# Nanobody design review: an AD domain-containing protein from Ciona

Target sequence: KEWVGYSVNEILKLLNTKVEIVLKNGKKVTGSVYTIDPVTHTIVVYQDQKISTIFGHSVKSVEVLIESTQQMREKLDKLLEKNEKLFDHEYLRSRKLELEKWFVKNRIPIEISDDKLCVADVVTILPPYDVDSCHASNEIILSRIQKLISTMPQ

Starting nanobody, numbered sequentially along the chain: QVQLQESGGGLEQAGDSLRLSCAASGLTSSLTITGWFRQAPGKEREFVAYINWSGDKTYYTNSVKGRFTISRDNAKNTVYLQMNSLKPEDTAVYYCARARDLAEILFQEDIGYWGQGTQVTVSS

Co-folded model of the target and the binder:
């Protein structure tokens, strides 16, 4: 059965499973299925903290290696959660204000400029305003700002 | 031994101007950043502005941006804070500080060299 001939129900059974994908050129890709486009049969897989896209027409076969586990679902859910937060305007607005208040409480000079939080023109914090969203050229300052964010109480 | 002395504080009316000075003495060549901070009654000390050694990088907290100007005269080892369009909210003891780098200025608990402060009072 051709991969592009799989039904939506068959595709849904592959979500959150670890698979081996054999390409028509003979190459093999192993990873956890993040999503599959039901029209194009393009597969998005997660492996070694990297997301890869495999076009459906390039796929020869897909074999389940490991059924979905709670650990795999939790990893994929965390990746989905981060992406979903980027589109949640109420979450982003609230997070930005909470972070500003936290920095003011710690007497760090911080300024809101559009969607950015700026620490005295040396650190920029972008949506979704988590520890990994900080950008600075000074590694010492970056590390200290990241630590300050990580210690913010909920 | 490094010593910092603020001067120029006083009593002003809203809308007036005042210029503060921070003169440094001692071996200050490694203290490349100068900052101004202020502490209003009953509040914690807050950052106002900083300037680097060459004077080409400055930053101001939002509440003073456009009204205050920080500058330096390296020949006199002195940093100034020109305070225009004063508001009652500017009432505070103003402190200058010298720091080795920008990280110390941003994390003020790390600053080792402070002046004793000069009082600025702005009446309405």
């Amino acid at each position: 059965k051709e991969w592009v001939g799989y039904s939506v129900n068959e595709i849904l059974k592959l979500l959150n499973t670890k698979v081996e994908i054999v390409l028509k050129n003979g190459k093999k890709v192993t990873g956890s299925v993040y999503t599959i486009d039901p029209v194009t049969h393009t597969i998005v897989v997660y492996q070694d903290q990297k997301i890869s896209t495999i076009f459906g027409h390039s796929v020869k076969s897909v074999e389940v290696l490991i059924e979905s586990t709670q650990q795999m679902r939790e990893k994929l859910d965390k990746l989905l959660e981060k992406n979903e937060k980027l589109f949640d305007h109420e979450y982003l607005r609230s997070r930005k204000l909470e972070l500003e208040k936290w920095f003011v409480k710690n007497r760090i000079p911080i300024e809101i400029s559009d969607d950015k939080l700026c620490v005295a023109d040396v650190v920029t914090i972008l949506p979704p305003y988590d520890v990994d969203s900080c950008h600075a050229s000074n590694e010492i300052i970056l590390s200290r700002i990241q630590k300050l964010i990580s210690t913010m109480p909920q | 031994q490094v010593q910092l002395q603020e001067s120029g504080g006083g009593l002003e009316q809203a809308g007036d101007s005042l210029r503060l000075s921070c003169a440094a003495s001692g071996l200050t060549s490694s203290l490349t950043i100068t900052g101004w901070f202020r502490q209003a009654p009953g509040k914690e000390r807050e950052f106002v502005a900083y300037i680097n050694w060459s004077g080409d990088k400055t930053y101001y907290t939002n509440s003073v941006k456009g009204r205050f100007t920080i500058s330096r005269d390296n020949a006199k080892n002195t940093v100034y804070l020109q305070m225009n369009s004063l508001k009652p909210e500017d009432t505070a003891v103003y402190y200058c500080a010298r720091a080795r780098d920008l990280a110390e200025i941003l994390f003020q608990e790390d600053i080792g060299y402070w002046g004793q402060g000069t009082q600025v009072t702005v009446s309405s």

All structures and binding outcomes described here were predicted by computation rather than measured.

## Across the binding loops

The first variant, Y50K/Y59S, replaced two CDR2 tyrosines. Tyr50 hydrogen-bonded to the backbone of target Ala120, while Tyr59 hydrogen-bonded to target Glu111 and lay against Ala120 and Asp121. Predicted affinity was far lower than that of the starting design. No reliable pose emerged, perhaps because neither lysine nor serine supplied a ring's flat surface.

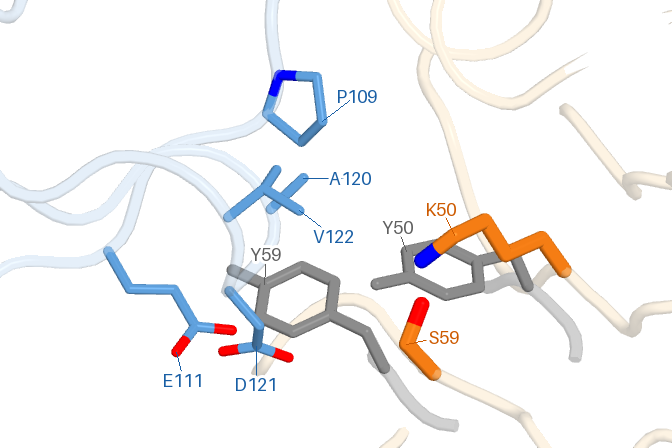
Y50K/Y59S near target Glu111, Ala120 and Asp121, with old side chains gray, new ones orange and target residues blue. Dashes in these pictures mark polar contacts in a single prediction; the text counts only contacts that most of the models share.

L102T/A103M changed CDR3, where Leu102 grazed target Val122 and Ile141, and Ala103 rested on Ile141. In the prediction, this made a far looser binder. The nanobody could not be placed with confidence, leaving each replacement's role unclear.

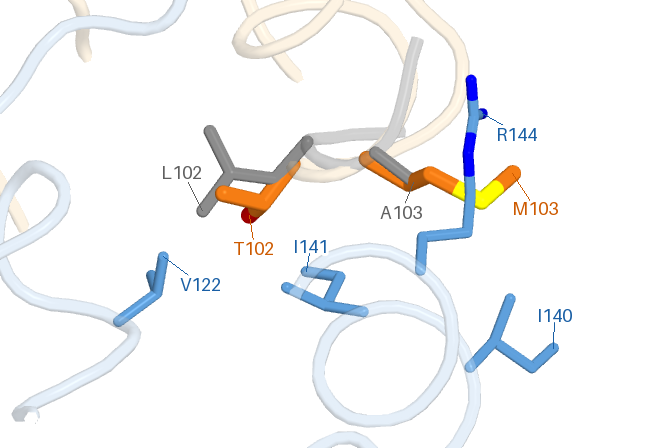
L102T/A103M near target Val122, Ile141 and Arg144.

I33Y replaced a CDR1 residue with no persistent target contact. The variant's computed affinity was higher, and it became the best design so far. Tyr33 made no lasting contact either, but binder Leu102 now settled against target Ile141. The larger ring may have helped indirectly by supporting CDR3.

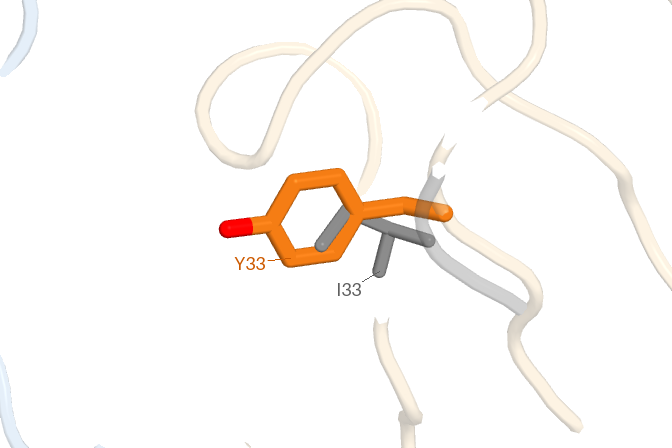
I33Y, with no target residue close enough to be drawn.

## CDR2 and the target's Arg107

Y50R/E109L was made on the Tyr33 design, in which Tyr50 only brushed target Ala120 and Val122, and CDR3's Glu109 formed a salt bridge with target Arg107. For predicted binding, the pair was strongly detrimental. No dependable pose was found. Leucine could not keep the salt bridge, though Arg50 may have contributed too.

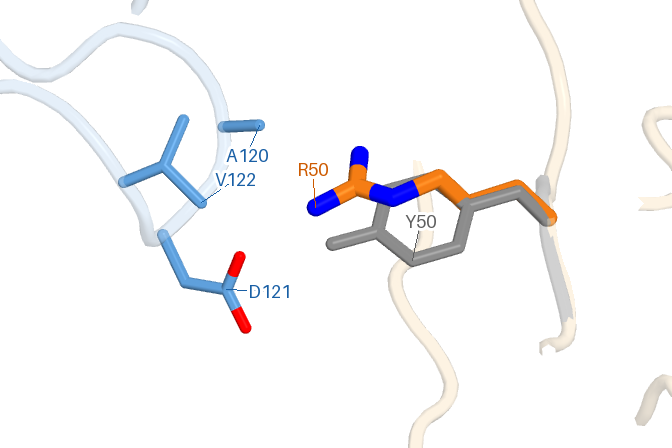
Y50R, laid onto the earlier design's pose, near target Ala120, Asp121 and Val122.

K57S/Q108R altered CDR2's Lys57, which had no regular target contact, and CDR3's Gln108, which lay against target Arg107. Modelled binding was far worse than that of the best design so far. The pose became uncertain, and repulsion between the new arginine and target Arg107 was one plausible cause.

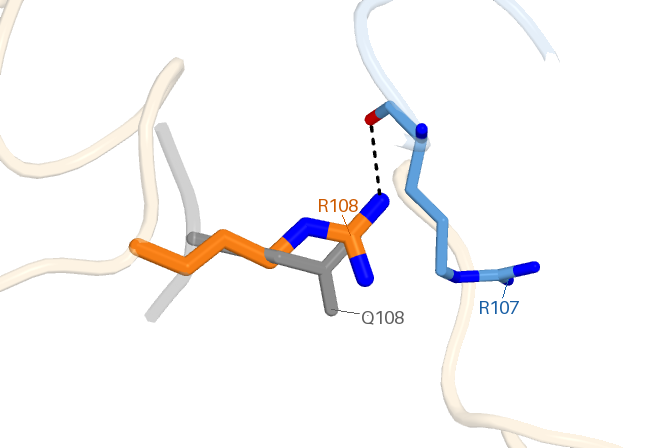
Q108R beside target Arg107.

Y50S/Y59R removed Tyr50, at the fringe of target Ala120 and Val122, and Tyr59, which contacted target Glu111, Ala120 and Asp121. The resulting binder was predicted to be far inferior. Ser50 lost touch with the target, and Arg59 retained only Ala120. Binder Leu106 gained Ala120, but framework Asn62 left target Glu111, suggesting a weakened hold on that side.

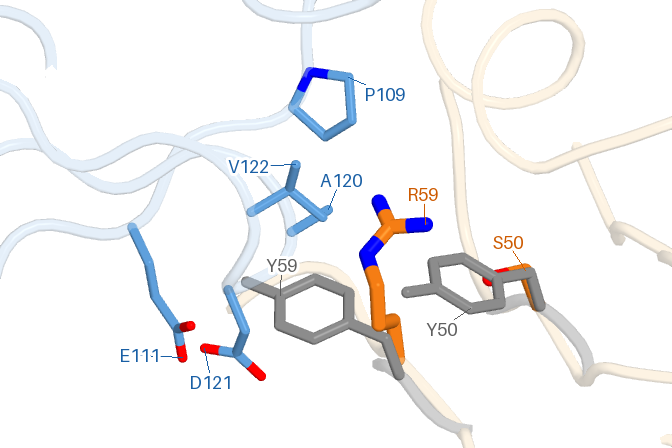
Y50S/Y59R near target Glu111, Ala120, Asp121 and Val122.

Y59K changed only the tyrosine that hydrogen-bonded to target Glu111 and covered Ala120 and Asp121. Its predicted affinity was far below that of the best design so far. Yet Lys59 formed salt bridges with target Glu111 and Asp121 and still touched Ala120. Charge pairs formed by a flexible chain, which is costly to immobilize and strip of water, apparently could not substitute for the rigid ring.

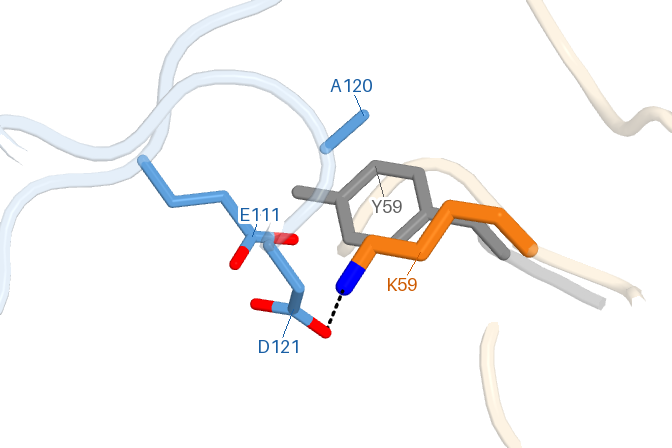
Y59K near target Glu111, Ala120 and Asp121.

Q108N shortened the glutamine resting on target Arg107 by one methylene. This likely made a much looser binder, and the model gave no trustworthy pose. Since the amide was retained, glutamine's reach or its fit within CDR3 probably mattered.

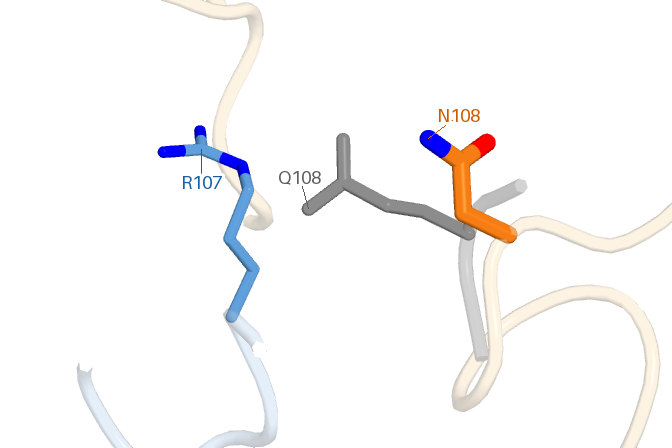
Q108N beside target Arg107.

## CDR3 and the target's Ile141–Arg144 helix

A103V/Q108W enlarged Ala103, which now only skimmed target Ile141 and Arg144, and Gln108, which leaned on target Arg107. The variant's computed affinity was far lower, with no convincing pose. Losing Gln108 could have been enough, as in Q108N, so valine's own effect remained unknown.

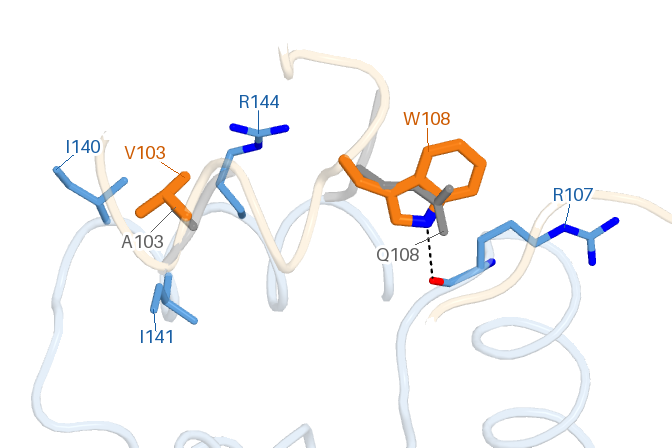
A103V/Q108W near target Arg107, Ile141 and Arg144.

A103P/L106S replaced that lightly touching alanine and Leu106, which sat against target Pro109 and Ile141. The pair was highly detrimental to modelled binding, and the complex was poorly defined. Serine offered little to this nonpolar patch, and proline may also have distorted the loop.

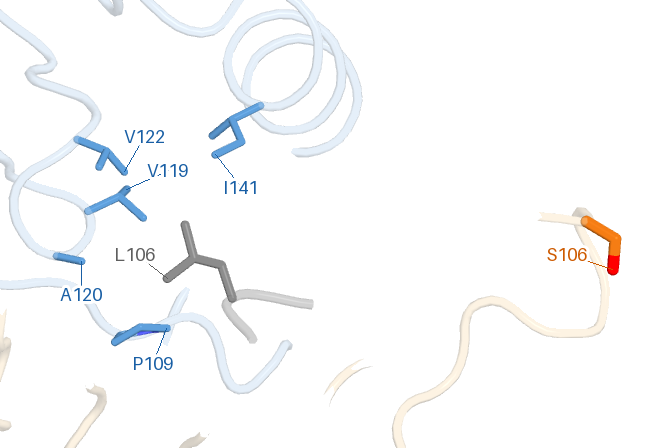
L106S, laid onto the earlier design's pose, near target Pro109, Val122 and Ile141.

Y50E/D110M exchanged Tyr50, lightly touching target Ala120 and Val122, and CDR3's Asp110, the salt-bridge partner of target Arg144. Predicted binding was far worse than that of the best design so far. No clear pose resulted. Methionine could not pair with Arg144, and Glu50 may have been repelled by target Asp121.

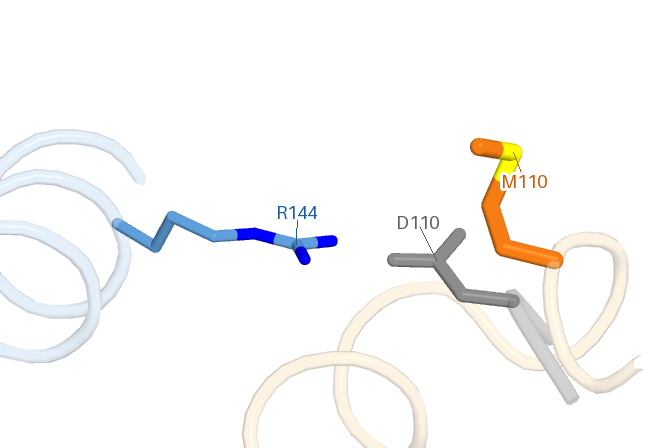
D110M, laid onto the earlier design's pose, beside target Arg144.

Y50A/D110P replaced the same tyrosine and salt-bridging aspartate with compact nonpolar residues. This binder, too, was expected to be far inferior. Neither new residue held a target contact, and binder Tyr59 abandoned Glu111, Ala120 and Asp121 for Val122. Binder Leu106 also reached target Val122, and framework Lys65 paired with target Asp121, suggesting that the nanobody had slipped out of position.

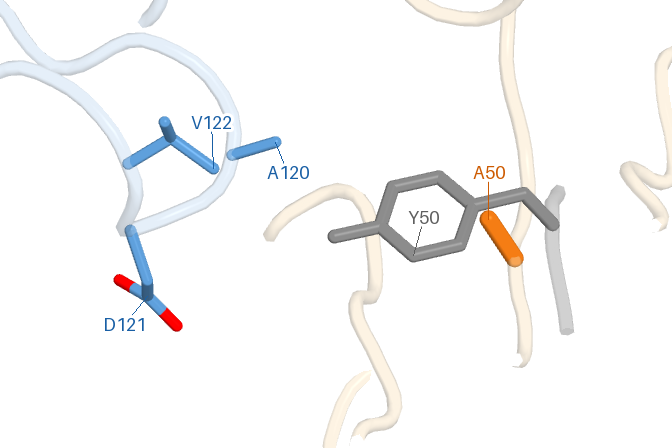
Y50A near target Ala120, Asp121 and Val122.

## Charged and nonpolar positions along CDR3

A103E/E109D put an acid in place of Ala103, at the edge of target Ile141 and Arg144, and shortened Glu109, which paired with target Arg107. Predicted affinity was higher than that of the Tyr33 design, and both replacements were carried forward. Glu103 lay against Ile141 and Arg144 and formed a salt bridge with the latter, while Asp109 kept the bridge to Arg107. Binder Leu102 moved from target Ile141 to Val122, which Leu106 also reached. The added charge pair was a plausible reason, although neither replacement was tested alone.

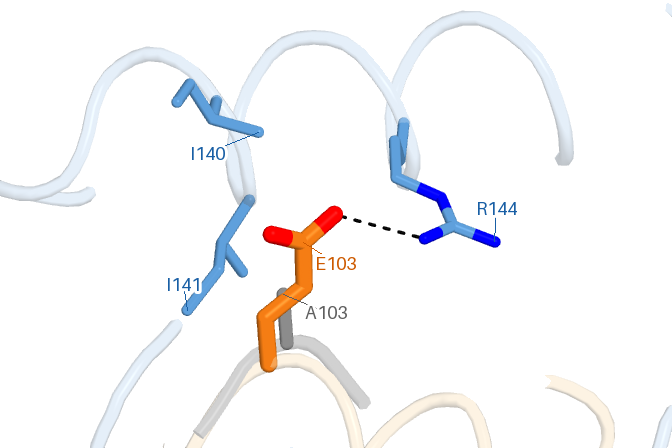
A103E near target Ile140, Ile141 and Arg144.

E103R/D109P removed the acids just paired with target Arg144 and Arg107. The prediction was a far looser binder than the best design so far, without a credible pose. Neither salt bridge could survive, and Arg103 probably added repulsion from Arg144.

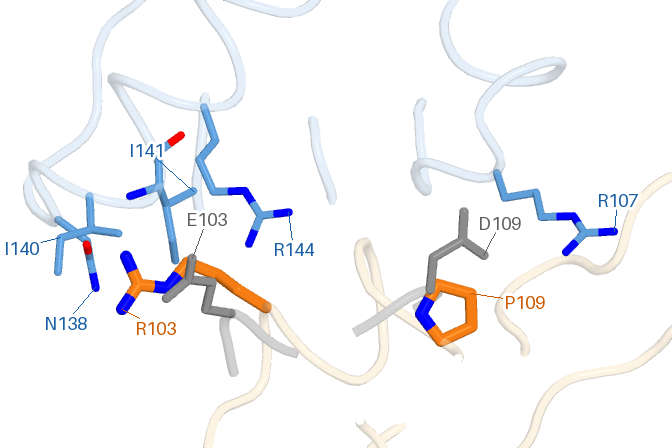
E103R/D109P, laid onto the earlier design's pose, near target Arg107, Ile141 and Arg144.

L106I/G112K changed Leu106, then against target Val119, Val122 and Ile141, and Gly112, a CDR3 residue without sustained target contact. Computed affinity was higher, making this the best design so far. Ile106 kept those contacts and added target Pro109, and binder Phe107 gained target Ile141. Isoleucine's branching may have suited the patch better, but an indirect effect of Lys112, which stayed clear of the target, could not be excluded.

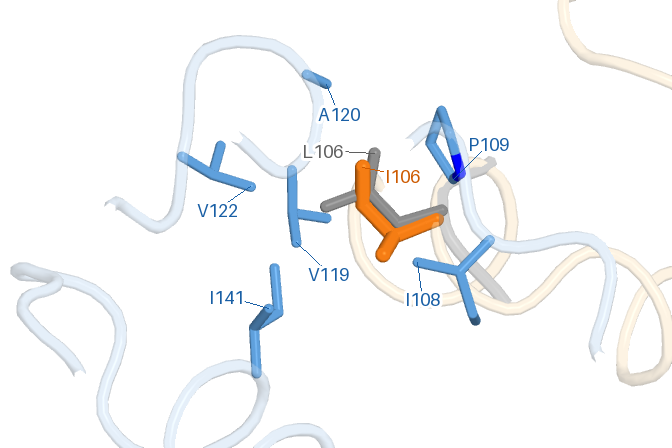
L106I near target Pro109, Val119, Val122 and Ile141.

L102E/D110E replaced Leu102, resting on target Val122, and lengthened Asp110, paired with target Arg144. The combination was severely detrimental to predicted binding. Glu110 kept the salt bridge and Glu102 touched target Val122 and Ile141, while binder Glu103 gained Ile140 and Ile106 traded Val119 for Ala120. However, binder Tyr50 and Tyr59 lost the hydrogen bonds they had by then made to target Asp121 and the Ala120 backbone, respectively. A charge on a nonpolar surface, or the longer acid at 110, may have shifted the interface.

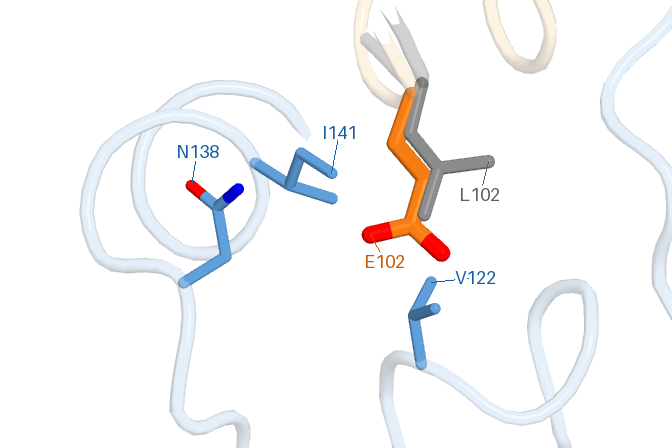
L102E near target Val122, Asn138 and Ile141.

D109W replaced the aspartate bridging to target Arg107. Modelled binding was worse than that of the best design so far. Trp109 lay against target Asn106 and Ile108, but this packing apparently did not repay the lost salt bridge.

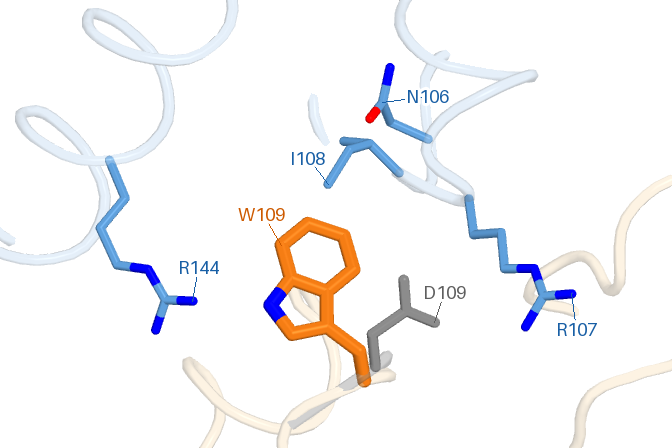
D109W near target Asn106, Arg107 and Ile108.

## The whole interface

The best design overall carried I33Y/A103E/L106I/E109D/G112K. It had a confidently modelled interface and was predicted to bind far better than the starting nanobody.

Final sequence: QVQLQESGGGLEQAGDSLRLSCAASGLTSSLTYTGWFRQAPGKEREFVAYINWSGDKTYYTNSVKGRFTISRDNAKNTVYLQMNSLKPEDTAVYYCARARDLEEIIFQDDIKYWGQGTQVTVSS

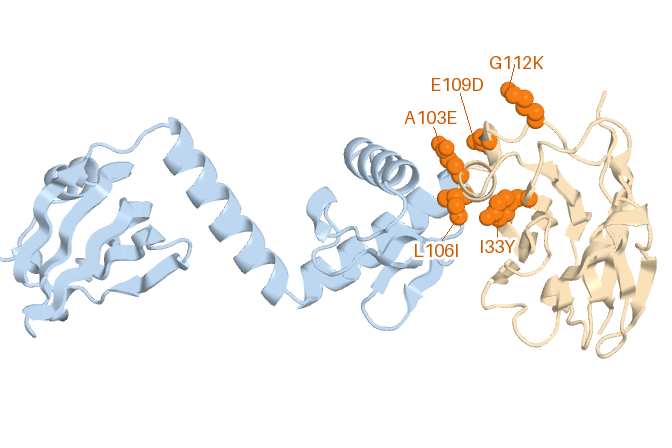
The final complex, with the target pale blue, the binder pale orange and side chains that differ from the start as orange spheres.

The predictions favored a nonpolar center flanked by acids. Binder Leu102, Ile106 and Phe107 together covered target Ile108, Pro109, Val119, Val122, Ile141 and Ile145. Binder Glu103 and Asp110 paired with target Arg144, while Asp109 and framework Glu44 paired with target Arg107, whose backbone also hydrogen-bonded to binder Gln108. In CDR2, Tyr59 engaged target Glu111, Ala120 and Asp121, and Tyr50 hydrogen-bonded to Asp121. Tyrosine was also favored at binder position 33, despite making no steady contact.

Single replacements argued most directly for keeping binder Tyr59, Gln108 and an acid at 109. Paired replacements argued, less directly, against losing Tyr50 or Asp110, placing polar residues at 102 or 106, or setting positive charges opposite the target's arginines. New salt bridges were not enough when they cost a well-fitted aromatic ring.